User: What chemical problem does this site pose for a binder?

Expert: The target, a DUF1858 domain-containing protein from Bacillota, offers helices and loops where acidic and basic side chains surround a few hydrophobic ones. A binder must cover the greasy parts without stranding charges away from water. All structures and effects here are predictions, with no binding measurements behind them.

User: These are the sequences, each numbered sequentially, without an antibody numbering scheme.

Target: MVKIIDFSKSVYELSREHPEVVEIMKELGFDSIANPAMLKTAGRVMTIPKGAAMKRIPLEEIKTVFREKGYEIKE

Starting nanobody: QVQLVESGGALVQPGGSLRLSCAASGFTLSDYYTRWYRQAPGKEREWVAGMLRSGSLTSYEDSVKGRFTISRDDARNTVYLQMNSLKPEDTAVYYCNVQGSDQYWGQGTQVTVSS

Predicted starting complex, target first:
């Protein structure tokens, strides 16, 4: 079954639509976004592309991880 | 003191194999997203392979899929890159990297694939 994730949405929105997103981002080294308080505040304006840019992780690297987890990526 | 030290780089013929090692000290590798990057002369550093913190998923750049394998030995606090079916275009300095709250890089190991 194909899962679709929209990278234009905030991390907060994605965490509600896709329960495993927070764990995947933690696995990629995004520790602060796993904090519930941060997710409900900064996470409402943060997107995965923005987070990747801030940590200087190429976005394609992150997309590859999500594809391996069974996601089709919408941007 | 945090340190990553790569080793195993060598001159090999096309079609050959190498195993690179990256030994970590001062921290536990399994707490981090671990990656291999490479940089060929005159090119930008490019991602090669990654392993999630838990080791539950490994991922690869398309040109190395099926040829390279990242693995980790937690008892030795070491990550490996097994490189098979090597091609001249794999010639580069290979770096290990860990990503958590911050990034740490090794100093690199040279791999040269030439007949």
């Amino acid at each position: 079954m194909v899962k679709i994730i929209d990278f234009s949405k905030s991390v907060y929105e994605l965490s509600r639509e896709h329960p495993e997103v927070v764990e995947i981002m933690k696995e990629l080294g995004f520790d602060s976004i796993a904090n519930p308080a941060m997710l409900k505040t900064a996470g409402r304006v943060m997107t995965i592309p923005k987070g990747a840019a801030m940590k200087r992780i190429p976005l394609e690297e992150i997309k590859t991880v999500f594809r391996e987890k069974g996601y089709e990526i919408k941007e | 003191q945090v340190q990553l030290v790569e080793s195993g780089g060598a001159l090999v013929q096309p079609g050959g194999s190498l195993r690179l090692s990256c030994a970590a000290s001062g921290f536990t590798l399994s707490d981090y997203y671990t990656r291999w990057y490479r940089q060929a002369p005159g090119k930008e550093r490019e991602w090669v392979a990654g392993m999630l913190r838990s080791g539950s998923l490994t991922s690869y750049e398309d040109s190395v899929k099926g040829r390279f394998t990242i693995s980790r030995d937690d008892a030795r606090n070491t990550v490996y890159l097994q490189m098979n079916s090597l091609k001249p275009e794999d010639t580069a300095v290979y770096y290990c990297n860990v990503q958590g709250s911050d990034q740490y890089w090794g100093q690199g190991t040279q791999v040269t694939v030439s007949s």

Round one makes L52F and R53H in the binder's CDR2. L52 rests on target E27 and L28, while R53 contacts K26 and E27 and forms a salt bridge with D31. What happens?

Expert: Predicted affinity is much lower, and no reliable pose emerges. Added bulk or lost charge could be responsible. The starting design remains the current lead.

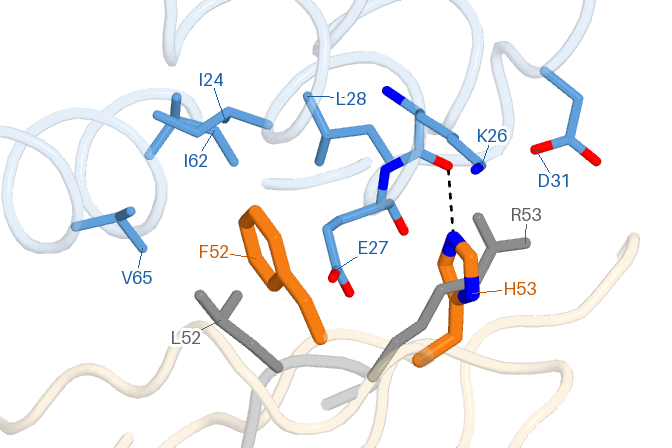
L52F and R53H near target E27, L28 and D31, with old side chains gray, new ones orange and target residues blue. These views use one predicted model apiece and draw its polar contacts as dashes; some don't hold up in repeat predictions, and the text doesn't count them.

User: Binder L57, in CDR2, lies against target V65, E68 and K69. What about L57Y?

Expert: It is predicted to be very damaging, leaving the binding mode uncertain. Tyrosine may be too large to sit against this helix.

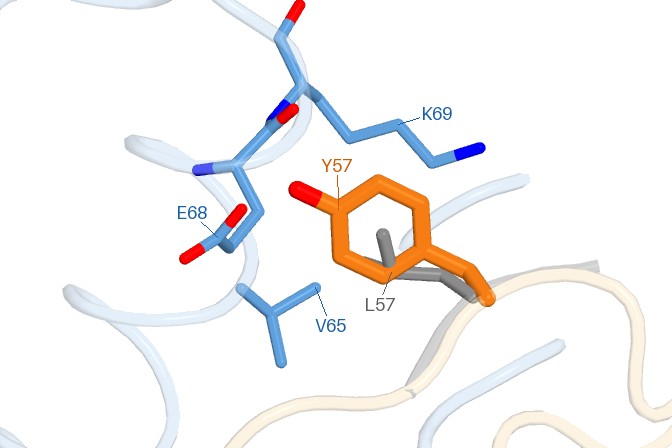
L57Y overlaid on the earlier pose, beside target V65, E68 and K69.

User: In CDR3, Q99 touches target I57. How does Q99V fare?

Expert: This is expected to be a much stronger binder and becomes the current lead. Valine still touches I57, and binder S101 gains a backbone hydrogen bond to target D31, although binder R35 loses its packing on target E61. The loop may settle better against the target.

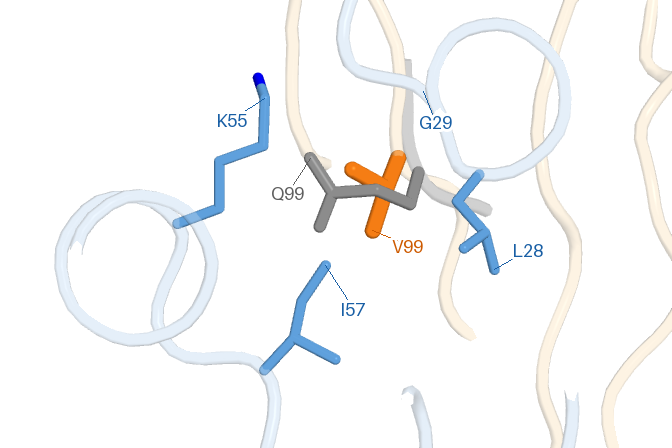
Q99V near target G29, K55 and I57.

User: Next come S54T and V99P. Binder S54 hydrogen-bonds to target E27 through side chain and backbone, and V99 touches I57.

Expert: The pair is predicted to be highly damaging, with no dependable pose. Proline could distort CDR3, but threonine's share is unknown.

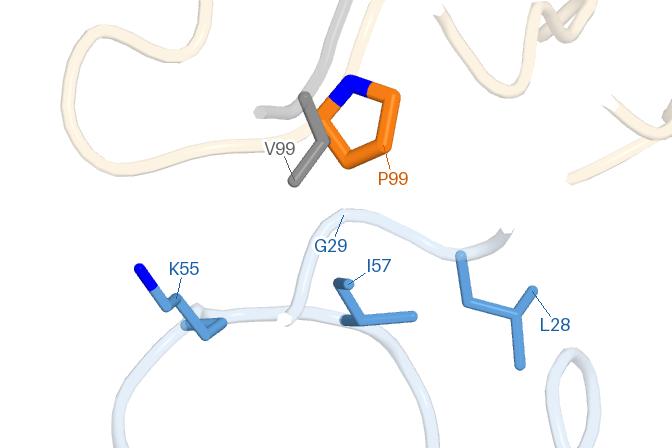
V99P near target G29, K55 and I57.

User: What about R53E with V99M, changing the partners of target D31 and I57?

Expert: Predicted affinity is far lower. Methionine reaches target K55 as well as I57, but binder E53 loses arginine's hydrogen bonds and puts a negative charge near D31, which also loses its bond to binder S101. Repulsion is a likely contributor, though neither substitution is isolated.

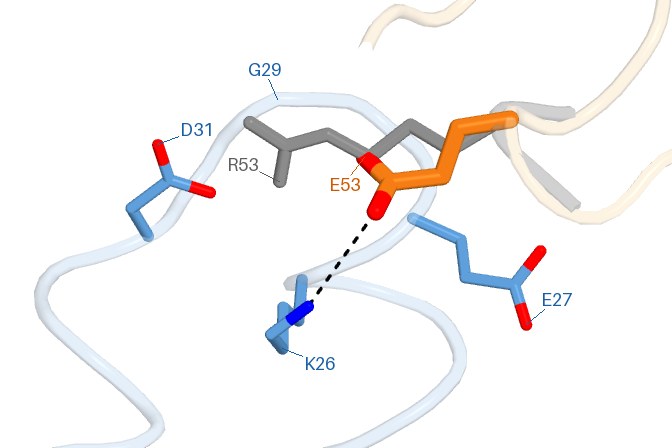
R53E near target K26, E27 and D31.

User: The backbone of CDR3's G100 hydrogen-bonds to target K55. And G100D?

Expert: A much weaker binder is expected. Aspartate only grazes K55, and the bond from binder S101 to target D31 disappears, while binder Q103 gains packing on R56. The loop may need glycine's flexibility, or the new acid may sit badly near D31.

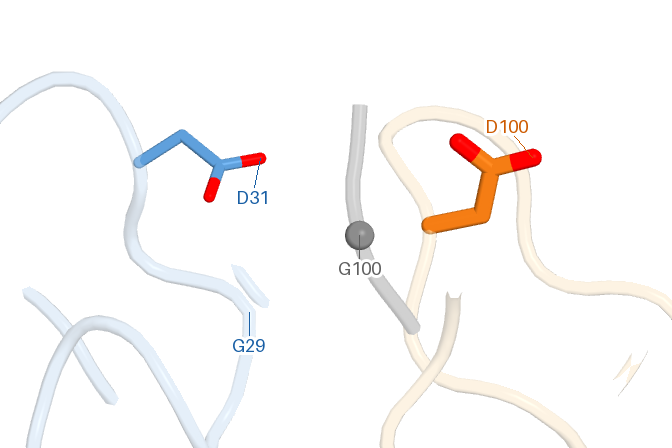
G100D near target G29 and D31.

User: The next round combines Y33F and R53Y. CDR1's Y33 packs against target L28 and E61 and hydrogen-bonds to the latter; R53 pairs with D31.

Expert: Together they are predicted to be severely damaging, and the nanobody cannot be placed with confidence. Both a hydroxyl and a positive charge are removed, so the cause is ambiguous.

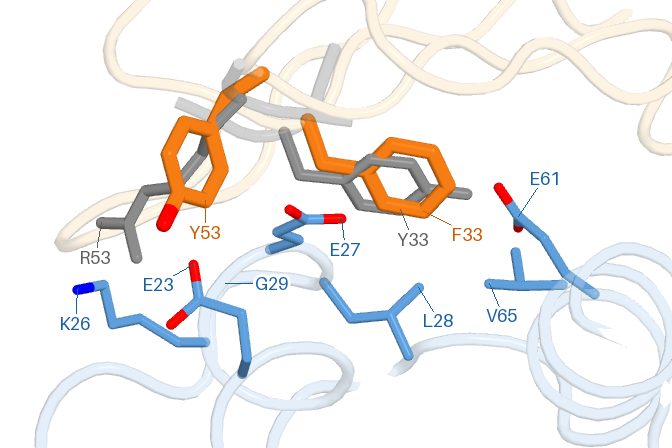
Y33F and R53Y near target E27, L28 and E61.

User: How about S54T with V99L, at the contacts with target E27 and I57?

Expert: Predicted affinity is again much lower. Threonine keeps a hydrogen bond to E27, and leucine touches K55 and I57. However, binder residues 53 and 54 each lose a backbone bond to E27. Threonine's extra methyl may shift CDR2, but leucine could also contribute.

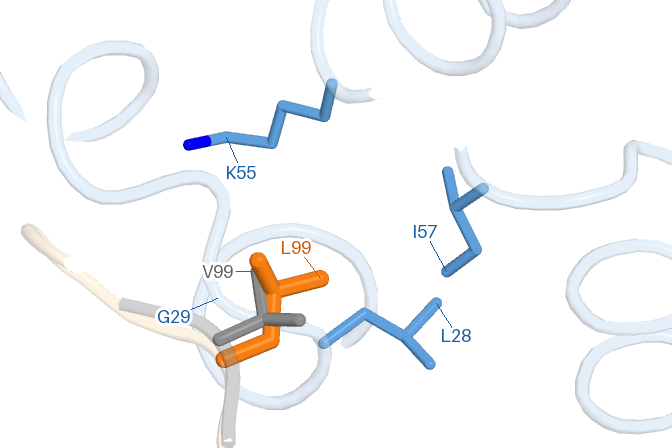
V99L near target G29, K55 and I57.

User: Now Y33S and R53K. Again, Y33 contacts target L28 and E61, and R53 contacts K26, E27 and D31.

Expert: The combination is predicted to be advantageous and becomes the current lead. Lysine gives up the K26 bond but keeps the E27 contacts and the D31 salt bridge. Binder S33 and R35 now hydrogen-bond to the target's L28 backbone, and binder R35 and Y37 pack on P58. Binder Y37 and W47 lose their hydrogen bonds to target E61. Removing the ring may let the surfaces fit differently, though the credit cannot be divided.

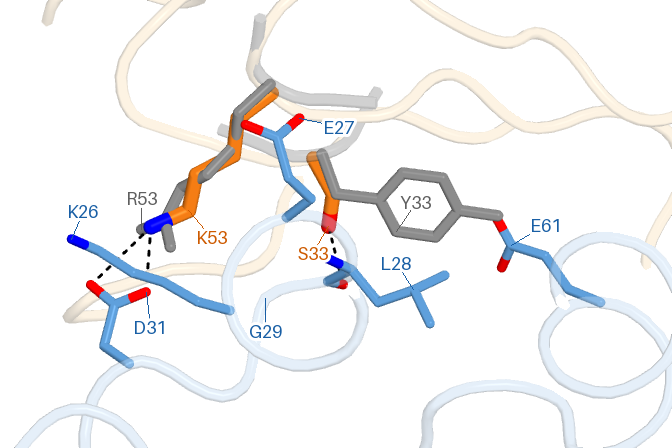
Y33S and R53K near target E27, L28, D31 and E61.

User: Both K53 and S54 bond to target E27, and K53 also pairs with D31. What do K53R and S54N do?

Expert: They are expected to give a weaker binder. Arginine keeps the salt bridge and regains the bond to target K26, but loses one backbone bond to E27. Asparagine preserves serine's bonds. These contacts do not clearly explain the decline.

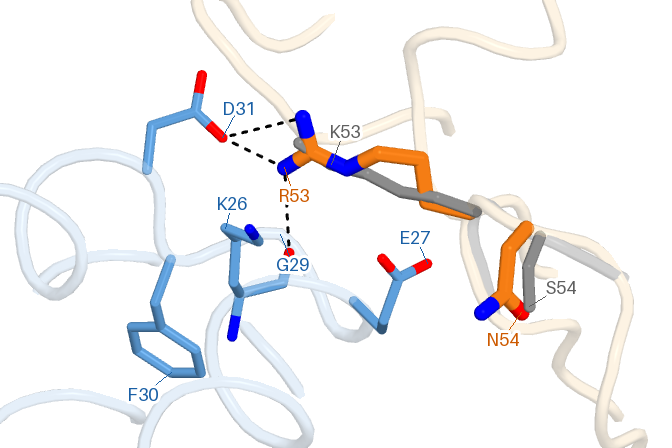
K53R and S54N near target K26, E27 and D31.

User: And K53F alone, at that same contact with target E27 and D31?

Expert: Predicted affinity is far lower. The ring lies against target K26 and E27, but the salt bridge goes, along with one backbone bond to E27 and binder S101's bond to D31. Packing apparently cannot replace a positive charge here.

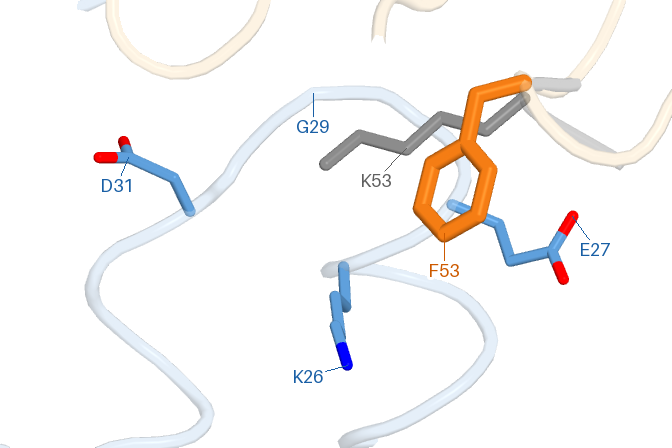
K53F near target K26, E27 and D31.

User: CDR3's S101 bonds to target D31 through its backbone. What about S101Y?

Expert: It is predicted to be tolerated, with little change, so the current lead keeps serine. The bond persists, probably because it does not involve the side chain.

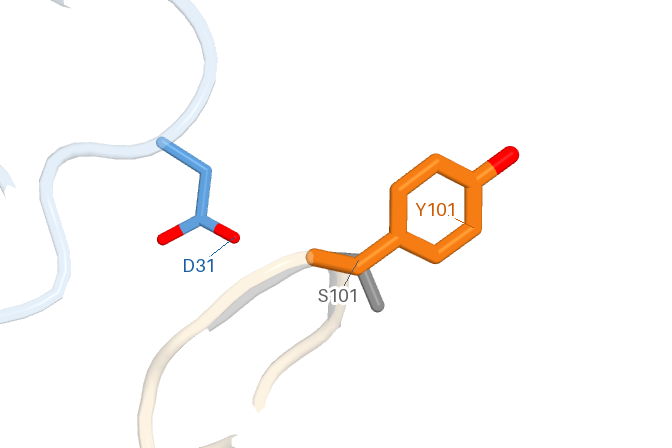
S101Y beside target D31.

User: How does S54A fare, given S54's side-chain and backbone bonds to target E27?

Expert: Predicted affinity is lower. Only the backbone bond survives, suggesting that the hydroxyl makes a useful contribution.

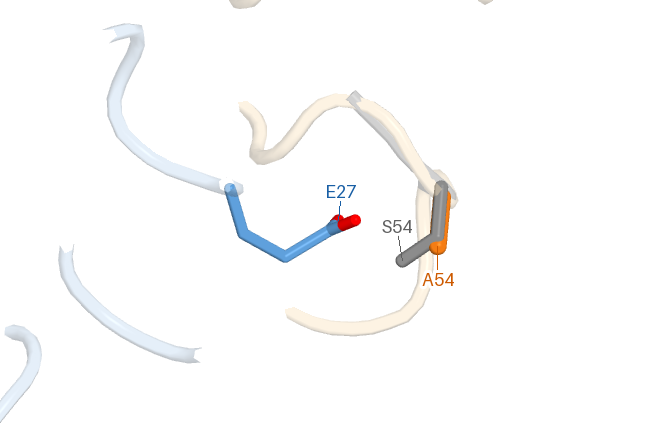
S54A beside target E27.

User: Q103, in CDR3, hydrogen-bonds to the backbone of target K55. And Q103Y?

Expert: This is expected to be a weaker binder. Tyrosine instead packs against and hydrogen-bonds to target R56, which seems a poor exchange for holding the loop's backbone.

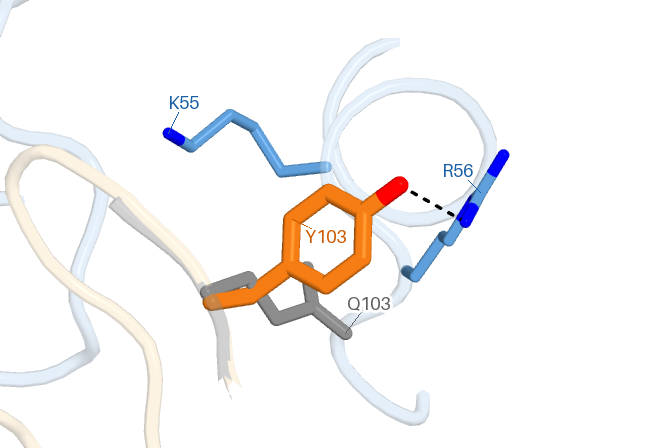
Q103Y near target K55 and R56.

User: Next are L52Y and S59L in CDR2. In the current lead, L52 touches target E27, L28 and V65, and S59 touches T64.

Expert: The pair is predicted to be very damaging, and no trustworthy pose results. Both side chains grow, so either could crowd the target's helices.

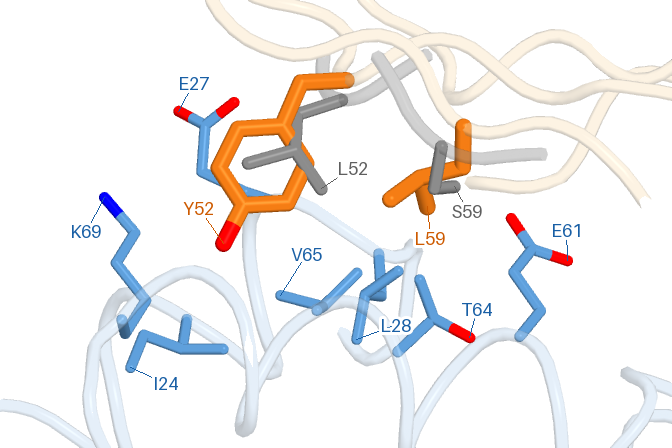
L52Y and S59L near target L28, T64 and V65.

User: V99 now rests on target G29 and I57. What does V99K do?

Expert: Predicted affinity is about the same, and valine stays. Lysine keeps both contacts and adds a hydrogen bond to the G29 backbone. Its hydrocarbon stem may stand in for valine, so a small hydrophobic residue is not the only option.

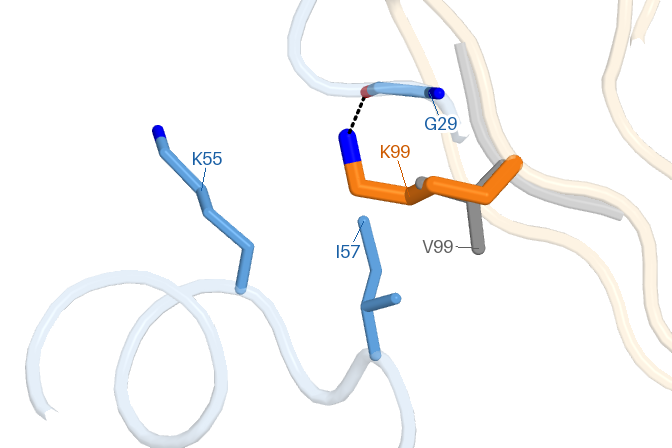
V99K near target G29, K55 and I57.

User: What about L52Y by itself, against target E27, L28 and V65?

Expert: A far weaker binder is expected. Tyrosine keeps those contacts and adds a hydrogen bond to target E61, but binder R35 and W47 lose their packing on P58, and W47 also leaves E60. The ring probably shifts the interface, at a cost that its new contacts do not repay.

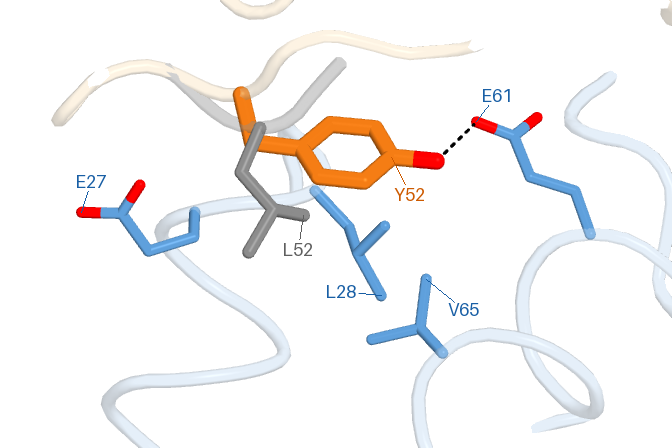
L52Y near target E27, L28, E61 and V65.

User: CDR1's R35 bonds to the target's L28 backbone, packs on I57, P58 and E61, and forms a salt bridge with E61. How does R35N fare?

Expert: It is predicted to be highly damaging, with the pose left unresolved. Asparagine is short and neutral, so it probably cannot span those partners.

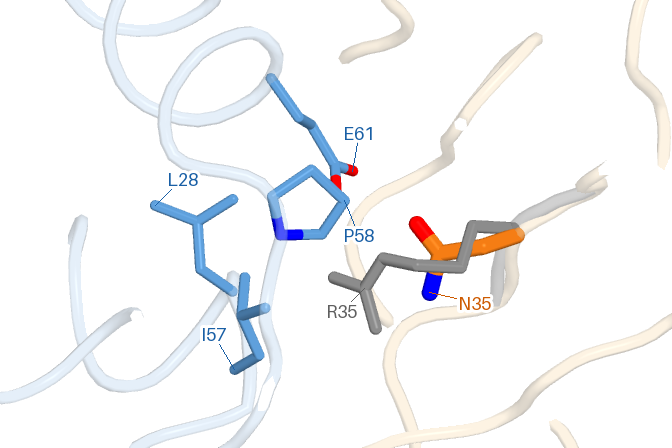
R35N overlaid on the earlier pose, near target L28, I57, P58 and E61.

User: And R35Q with S59I, changing that same network and the contact with target T64?

Expert: Predicted affinity is much lower, again without a convincing pose. Glutamine cannot form the salt bridge either, though isoleucine's bulk may add to the loss.

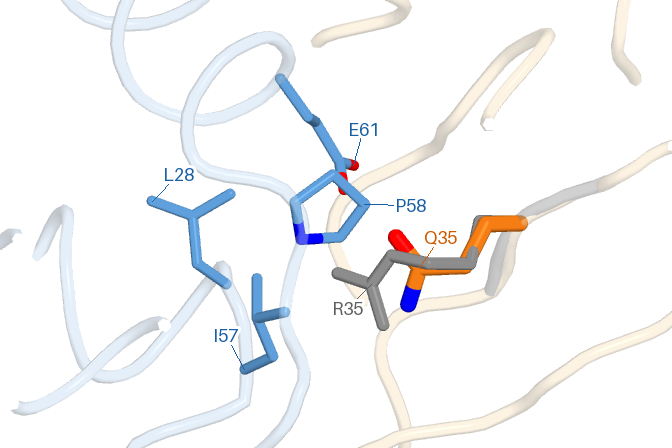
R35Q overlaid on the earlier pose, near target L28, I57, P58 and E61.

User: Which design comes out ahead overall?

Expert: The one carrying Y33S, R53K and Q99V. It is expected to be a much stronger binder than the start, and its interface is predicted with confidence.

Final sequence: QVQLVESGGALVQPGGSLRLSCAASGFTLSDYSTRWYRQAPGKEREWVAGMLKSGSLTSYEDSVKGRFTISRDDARNTVYLQMNSLKPEDTAVYYCNVVGSDQYWGQGTQVTVSS

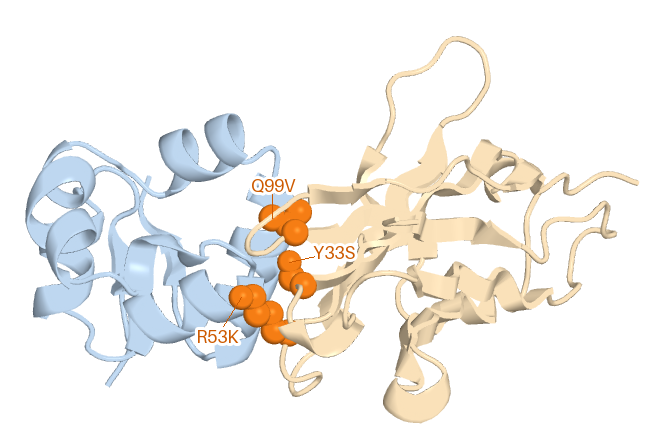
The final complex, with the target pale blue, the binder pale orange and side chains that differ from the start as orange spheres.

User: So what does this target want from a binder?

Expert: The predictions favor positive charges facing its acids: binder R35 at target E61, and binder K53 at target D31. They also favor hydrogen bonds from small polar residues, with binder S54 holding target E27 and S33, whose benefit is seen only alongside K53, holding the L28 backbone.

Leucine suits binder positions 52 and 57 around target V65, while framework Y37 and W47 cover target P58. In CDR3, valine or lysine at 99 fits against target G29 and I57, and G100 and Q103 hold target K55. Position 101 accepts serine or tyrosine.

The predictions disfavor aromatic rings at binder positions 52, 53 and 57, tyrosine at 103, acids near target D31, and a shorter, neutral side chain at 35. Enlarging position 59 is doubtful, though it is never changed alone. New contacts are a poor guide when they displace existing ones.